Student: Which surface of the target does this nanobody cover?

Tutor: It lies across several strands and nearby loops of a DUF1795 domain-containing protein from Calditrichota. None of these binders has been made or assayed, so structures and binding effects alike are predictions.

Student: The target sequence is: MDYGNALLRRLREEQDKGIYADPRQKLYYVSHQEGEFQFQVRFQEVEKVGIVLDYISIAKEPPIQDVEEINRRLDEQADAVQKRITFLLEDFKLIEMDSQNKRAQLRSYPPYKEEDSRYYYEIVLDEGTRVHFQRYQYSSKQRRYEKVTSQMTVESFTRLINELTDILK

The starting nanobody, numbered sequentially like the target, is: EVQLVESGGGVVQPGGSLRLSCAASGFTFSDYIMYWYRQAAGIERELIASINVYGFADYVDSVKGRFTISRDNSENTMYLQMNSLRAEDTGLYYCAAQDNGTSVAPLYWGQGTLVTVSS

In silico complex, binder last:
Amino acid sequence: MDYGNALLRRLREEQDKGIYADPRQKLYYVSHQEGEFQFQVRFQEVEKVGIVLDYISIAKEPPIQDVEEINRRLDEQADAVQKRITFLLEDFKLIEMDSQNKRAQLRSYPPYKEEDSRYYYEIVLDEGTRVHFQRYQYSSKQRRYEKVTSQMTVESFTRLINELTDILK
Amino acid sequence: EVQLVESGGGVVQPGGSLRLSCAASGFTFSDYIMYWYRQAAGIERELIASINVYGFADYVDSVKGRFTISRDNSENTMYLQMNSLRAEDTGLYYCAAQDNGTSVAPLYWGQGTLVTVSS
Repeated sequence: MDYGNALLRRLREEQDKGIYADPRQKLYYVSHQEGEFQFQVRFQEVEKVGIVLDYISIAKEPPIQDVEEINRRLDEQADAVQKRITFLLEDFKLIEMDSQNKRAQLRSYPPYKEEDSRYYYEIVLDEGTRVHFQRYQYSSKQRRYEKVTSQMTVESFTRLINELTDILK
Repeated sequence: EVQLVESGGGVVQPGGSLRLSCAASGFTFSDYIMYWYRQAAGIERELIASINVYGFADYVDSVKGRFTISRDNSENTMYLQMNSLRAEDTGLYYCAAQDNGTSVAPLYWGQGTLVTVSS
């Protein structure tokens, strides 16, 4: 199954309806089940060659109960993200493995720097069956984080979906 | 109405510990990034710690290893455990909250709780 292209078609269908789920931020929301995976995507715009992406979540059913299996999967998934998610602006590095809460945090490293700001992709691996993807800006002038959109090609988007789905398998 | 109420500040000797709490109401706590800032006399308010919606924390170098931020989404409360306190940690400590949505979201602020580290 090419989950990336299936999901991309769903994003385009949702945009064609012309009704924002969040009009204030001009976001479309898509929730899509395909096979054993549940996808959630928030985005501002998808065009012929590009996408302005806000957030991705992918969950594999069913949940895993065995803590040792969860931790093993988190280790393998974190390693796989670092080795395989290499086609975005920045590479990922494991920042923290939280065995108690069954989560792993990866961020782009080095961050993209522009003047007083640093930009990070963030991937959170959750309970061995879920992944979250988003981008943040930190401003040293304003001393806070802002969630920001990611601009990427539709090819990079579909590849990202397919790689993350395979990593969760 | 968004409300943030800090507590737990006080006077402590160098090397001592304090635990600050920030009780939140008026928003869906689990959807917000939470922050601790501090302000020493004559200095601009500085970010010292943040905790995202997934529970992962970031710290400035001056507190890393000594302070621990945490959140309890079931109690709508954020904490700051401060260990190995130093005189330079003296100041007014603020919690802040920010919607984890996209685009620029405003910060909501508490009133602050005073921490004094002195012998």

Is predicted binding preserved with tryptophan in place of the binder's Tyr35?

Tutor: No, it's reduced. This CDR1 tyrosine rests against target Tyr145 and hydrogen-bonds to its backbone. Tryptophan may be too bulky there, though the variant has no reliable pose to show it.

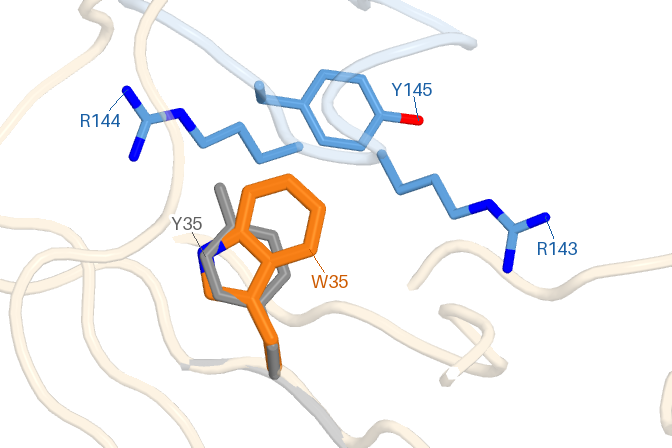
Tryptophan (orange) in place of Tyr35 (gray) is overlaid on the earlier pose, with target Arg143, Arg144 and Tyr145 in blue. Only one of the repeated predictions is pictured each time, with dashes for its possible hydrogen bonds; the text goes by what most predictions agree on, which may be fewer bonds.

Student: Do glutamate in place of Thr102 and isoleucine in place of Ser103 enhance modelled affinity?

Tutor: Yes, and this design becomes the current lead. In CDR3, Thr102 only grazes the target, whereas glutamate lies against target Gln25. Ser103 hydrogen-bonds to that glutamine; isoleucine does so through its backbone while also reaching target Leu27 and Asp54. Binder Val104 gains a backbone bond to target Lys147. The closer fit probably helps, but neither mutation can be credited alone.

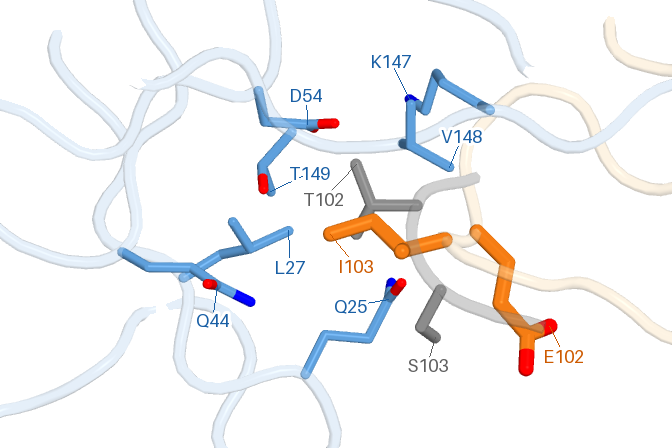
Glutamate and isoleucine in place of Thr102 and Ser103 appear with target Gln25, Leu27 and Asp54.

Student: Is aspartate in place of Asn100 predicted to improve on that?

Tutor: Yes, and it is carried forward. Both versions of this CDR3 residue hydrogen-bond to target Tyr136 and, through the backbone, Lys147, so the contacts don't explain the gain. Negative charge may suit the basic surroundings.

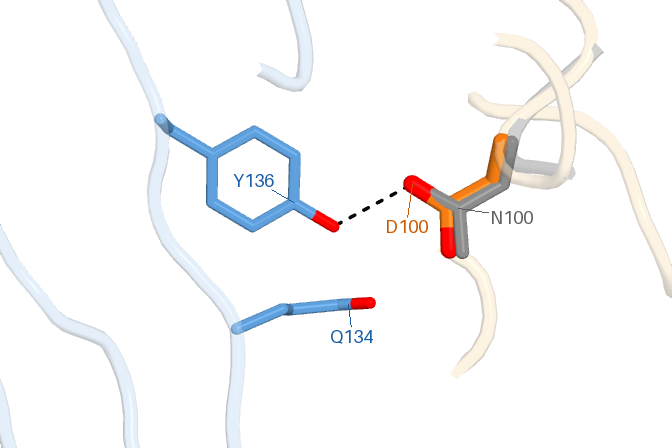
Aspartate in place of Asn100 appears with target Gln134 and Tyr136.

Student: What happens with glutamate in place of Ile103 and aspartate in place of Leu107?

Tutor: Predicted affinity falls sharply, and the pose becomes uncertain. In the current lead, these CDR3 residues lean on target Leu27 and Arg144 respectively. Acids plausibly spoil that packing, and target Asp54 could repel the glutamate.

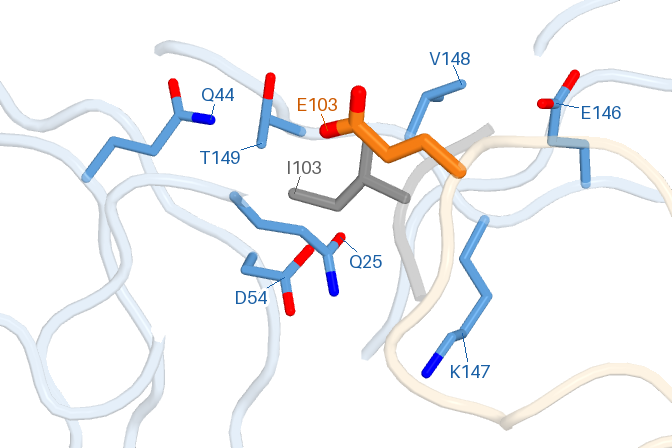
Glutamate in place of Ile103 appears with target Gln25 and Asp54.

Student: Is binding preserved with phenylalanine in place of Tyr54?

Tutor: No, it's predicted to weaken. Either CDR2 residue sits against target Val124 and His132 and bonds through its backbone to target Arg103. The hydroxyl seems to matter, though these contacts don't show why.

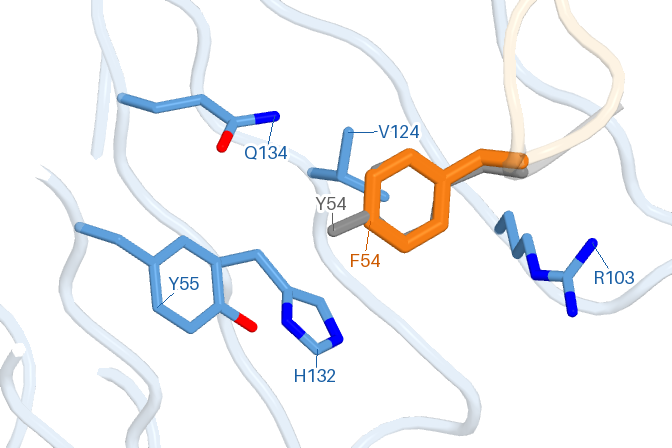
Phenylalanine in place of Tyr54 appears with target Arg103, Val124 and His132.

Student: Do threonine in place of Tyr54 and lysine in place of Gly101 enhance affinity?

Tutor: No, computed affinity is greatly diminished, with no dependable pose. Threonine lacks the ring that covers target Val124. In CDR3, Gly101 skims target Arg42 and Lys147, which might repel lysine. Either mutation could be responsible.

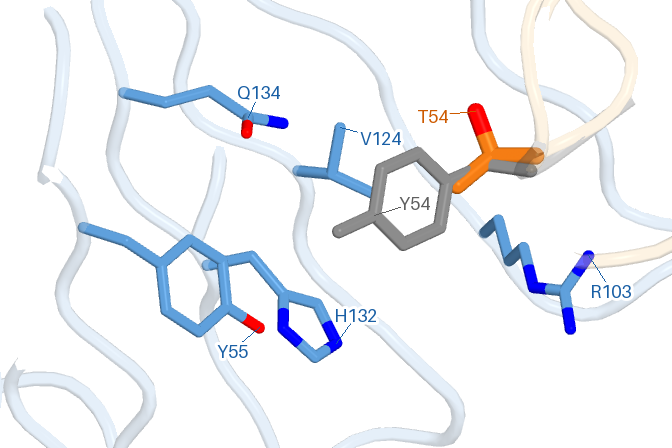
Threonine in place of Tyr54 appears with target Val124 and His132.

Student: Is tyrosine in place of Phe56 a predicted improvement?

Tutor: No, a large step backward. This CDR2 phenylalanine nestles among target Glu96, Asp98, Arg103, Ala104, Gln105 and Val124. The variant cannot be placed reliably; perhaps the site has no room for a hydroxyl.

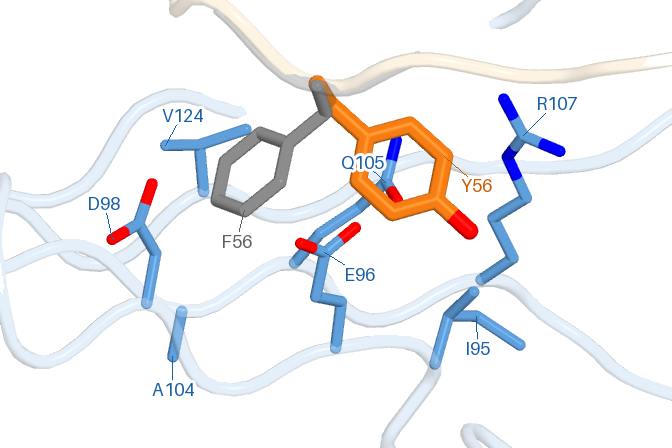
Tyrosine in place of Phe56 is overlaid on the earlier pose beside target Glu96, Ala104 and Gln105.

Student: What does leucine in place of Gln98 do to affinity?

Tutor: It is expected to fall steeply. This CDR3 glutamine hydrogen-bonds to the backbone of target Tyr145, while leucine merely rests against target Arg144 and Glu146. Binder Ile103 picks up target Thr149, but binder Phe56, Val104 and Leu107 lose contacts with target Asp98, Lys147 and Arg144 respectively. The glutamine's bond may steady the wider interface.

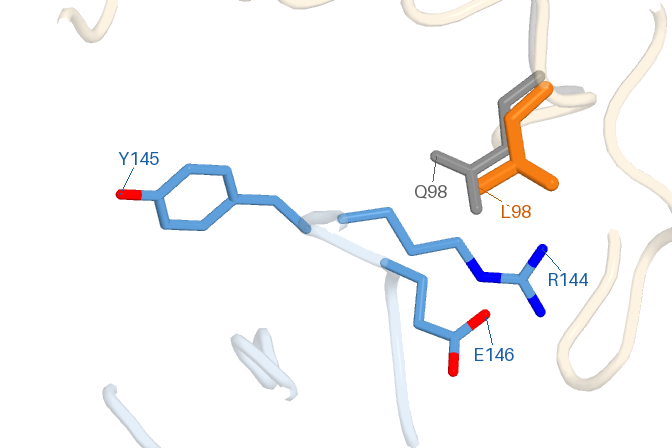
Leucine in place of Gln98 appears with target Arg144, Tyr145 and Glu146.

Student: Is binding preserved with leucine in place of Tyr54 and serine in place of Asp58?

Tutor: No, predicted binding is much reduced, and the pose is unclear. CDR2 gives up both an aromatic ring and its salt bridge to target Arg107, and their costs cannot be separated.

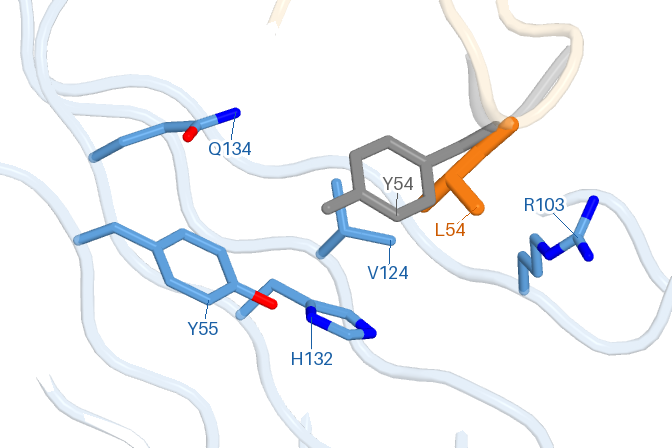
Leucine in place of Tyr54 is overlaid on the earlier pose beside target Val124 and His132.

Student: Does glutamine in place of Phe56 enhance modelled affinity?

Tutor: No, it's greatly diminished, and no trustworthy pose emerges. A flexible amide probably cannot reproduce the flat ring's fit against target Ala104 and its neighbours.

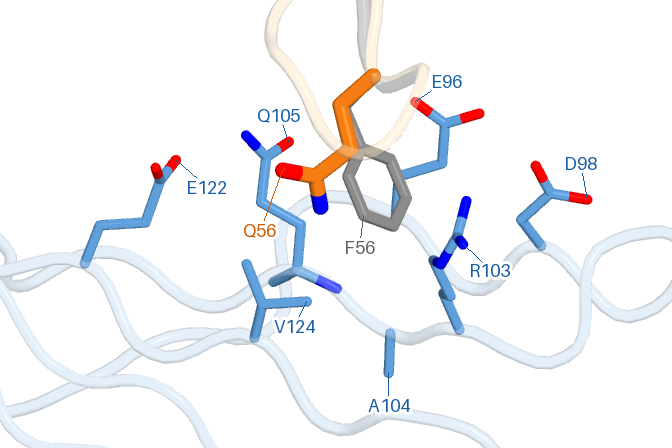
Glutamine in place of Phe56 appears with target Ala104, Gln105 and Val124.

Student: Are glutamate in place of Tyr54 and leucine in place of Ile103 predicted to improve the current lead?

Tutor: No, they are a major setback, leaving the pose unresolved. Glutamate brings charge where the ring meets hydrophobic target Val124, and leucine changes the branching beside target Leu27. The first looks harsher, but this design doesn't isolate it.

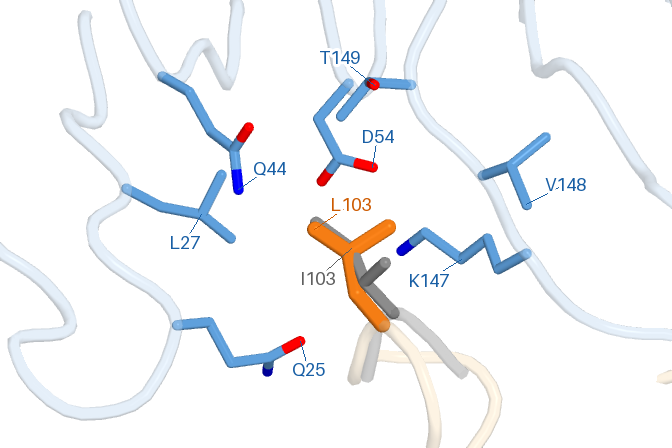
Leucine in place of Ile103 appears with target Gln25, Leu27 and Asp54.

Student: What happens with isoleucine in place of Gln98?

Tutor: Computed affinity drops sharply, without a credible pose. Like leucine, isoleucine has no side-chain group to bond with the backbone of target Tyr145, which may explain both results.

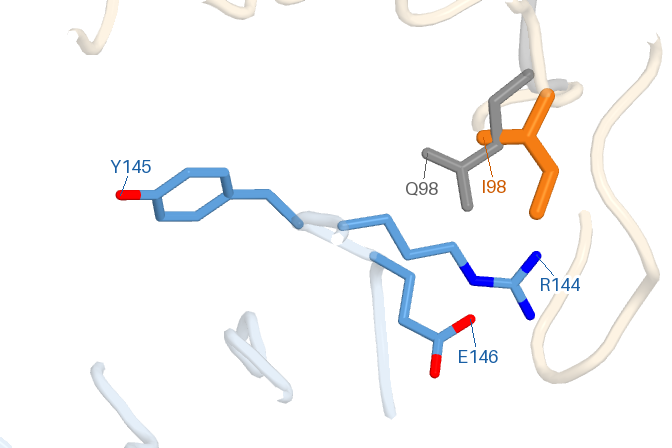
Isoleucine in place of Gln98 appears with target Arg144, Tyr145 and Glu146.

Student: Does binding hold with isoleucine in place of Tyr35 and asparagine in place of Gln98?

Tutor: No, it's predicted to be far weaker, and placement is uncertain. Both original residues hydrogen-bond to the backbone of target Tyr145. Isoleucine has no hydroxyl, and asparagine may be too short to reach.

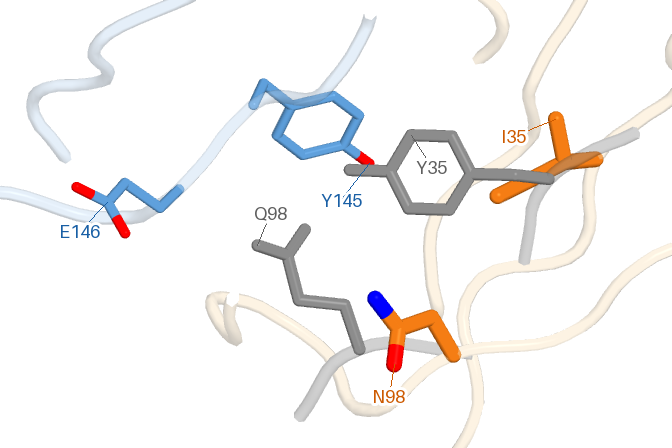
Isoleucine and asparagine in place of Tyr35 and Gln98 appear with target Tyr145 and Glu146.

Student: Do methionine in place of Phe56 and aspartate in place of Gly101 enhance affinity?

Tutor: No, expected affinity is much lower, with no settled pose. Methionine may fill the ring's site by target Ala104 poorly, or CDR3 may need glycine's flexibility.

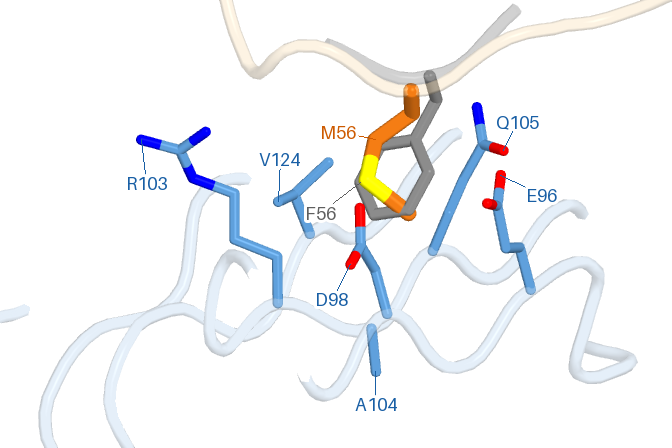
Methionine in place of Phe56 appears with target Glu96, Ala104 and Val124.

Student: Is arginine in place of Val104 a predicted improvement?

Tutor: Yes, and this design becomes the current lead. Arginine keeps valine's backbone bond from CDR3 to target Lys147, and adds a salt bridge to target Glu146, a hydrogen bond to Gln137 and packing against Glu146 and Val148. Binder Ile103 also reaches target Thr149. These gains apparently outweigh binder Tyr35 losing its hydrogen bond to target Tyr145.

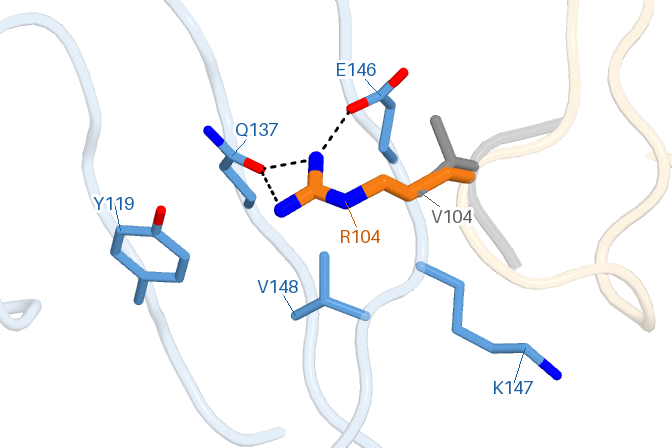
Arginine in place of Val104 appears with target Gln137, Glu146 and Val148.

Student: What happens with serine in place of Tyr35 and leucine in place of Tyr54?

Tutor: Modelled affinity falls a long way. Tyr35 rests on target Tyr145, whereas serine makes no lasting contact. Leucine touches target Arg103 and Val124 but lacks the hydrogen bonds Tyr54 makes to target Arg103 and His132 in the current lead. Both losses may contribute.

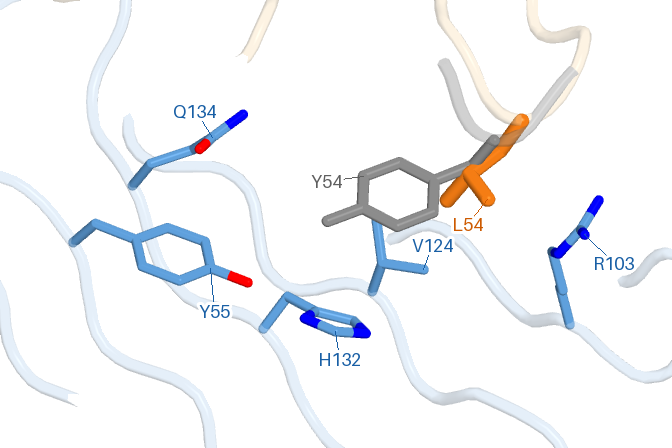
Leucine in place of Tyr54 appears with target Arg103, Val124 and His132.

Student: Which design is best overall?

Tutor: The one carrying Asp100, Glu102, Ile103 and Arg104. It is predicted to bind far better than the start, with a confidently modelled interface.

Its sequence is: EVQLVESGGGVVQPGGSLRLSCAASGFTFSDYIMYWYRQAAGIERELIASINVYGFADYVDSVKGRFTISRDNSENTMYLQMNSLRAEDTGLYYCAAQDDGEIRAPLYWGQGTLVTVSS

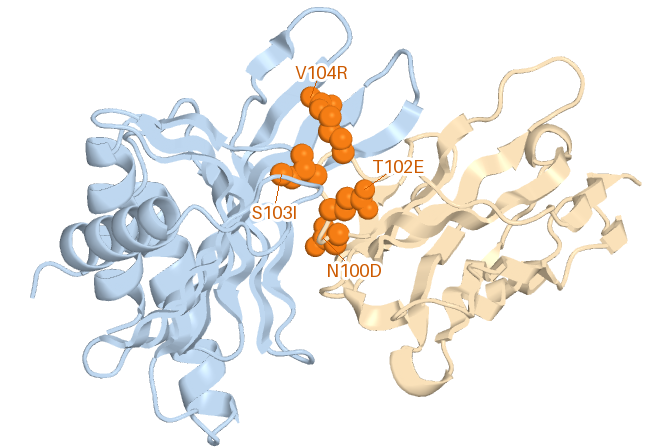
The final complex shows the target in pale blue and the binder in pale orange, with mutated side chains as orange spheres.

Student: So what does this target want from a binder?

Tutor: In CDR2, the predictions favor tyrosine at 54, against target Val124 and His132, and phenylalanine at 56, by target Ala104. Even swapping one of these rings for the other is unfavorable. They also favor binder Tyr35 and Gln98 at target Tyr145, one for packing and the other for a hydrogen bond to its backbone.

Further along CDR3, they favor aspartate at 100 and arginine at 104, which reaches target Glu146. Glu102, which forms a salt bridge with target Arg24 in the final design, and hydrophobic Ile103, beside target Leu27, are supported as a pair.

The predictions argue against tryptophan at 35, nonaromatic residues at 54 or 56, and hydrophobic replacements at 98. Keeping binder Asp58, Gly101 and Leu107 is prudent, though each changes only alongside another mutation, so its own importance remains uncertain.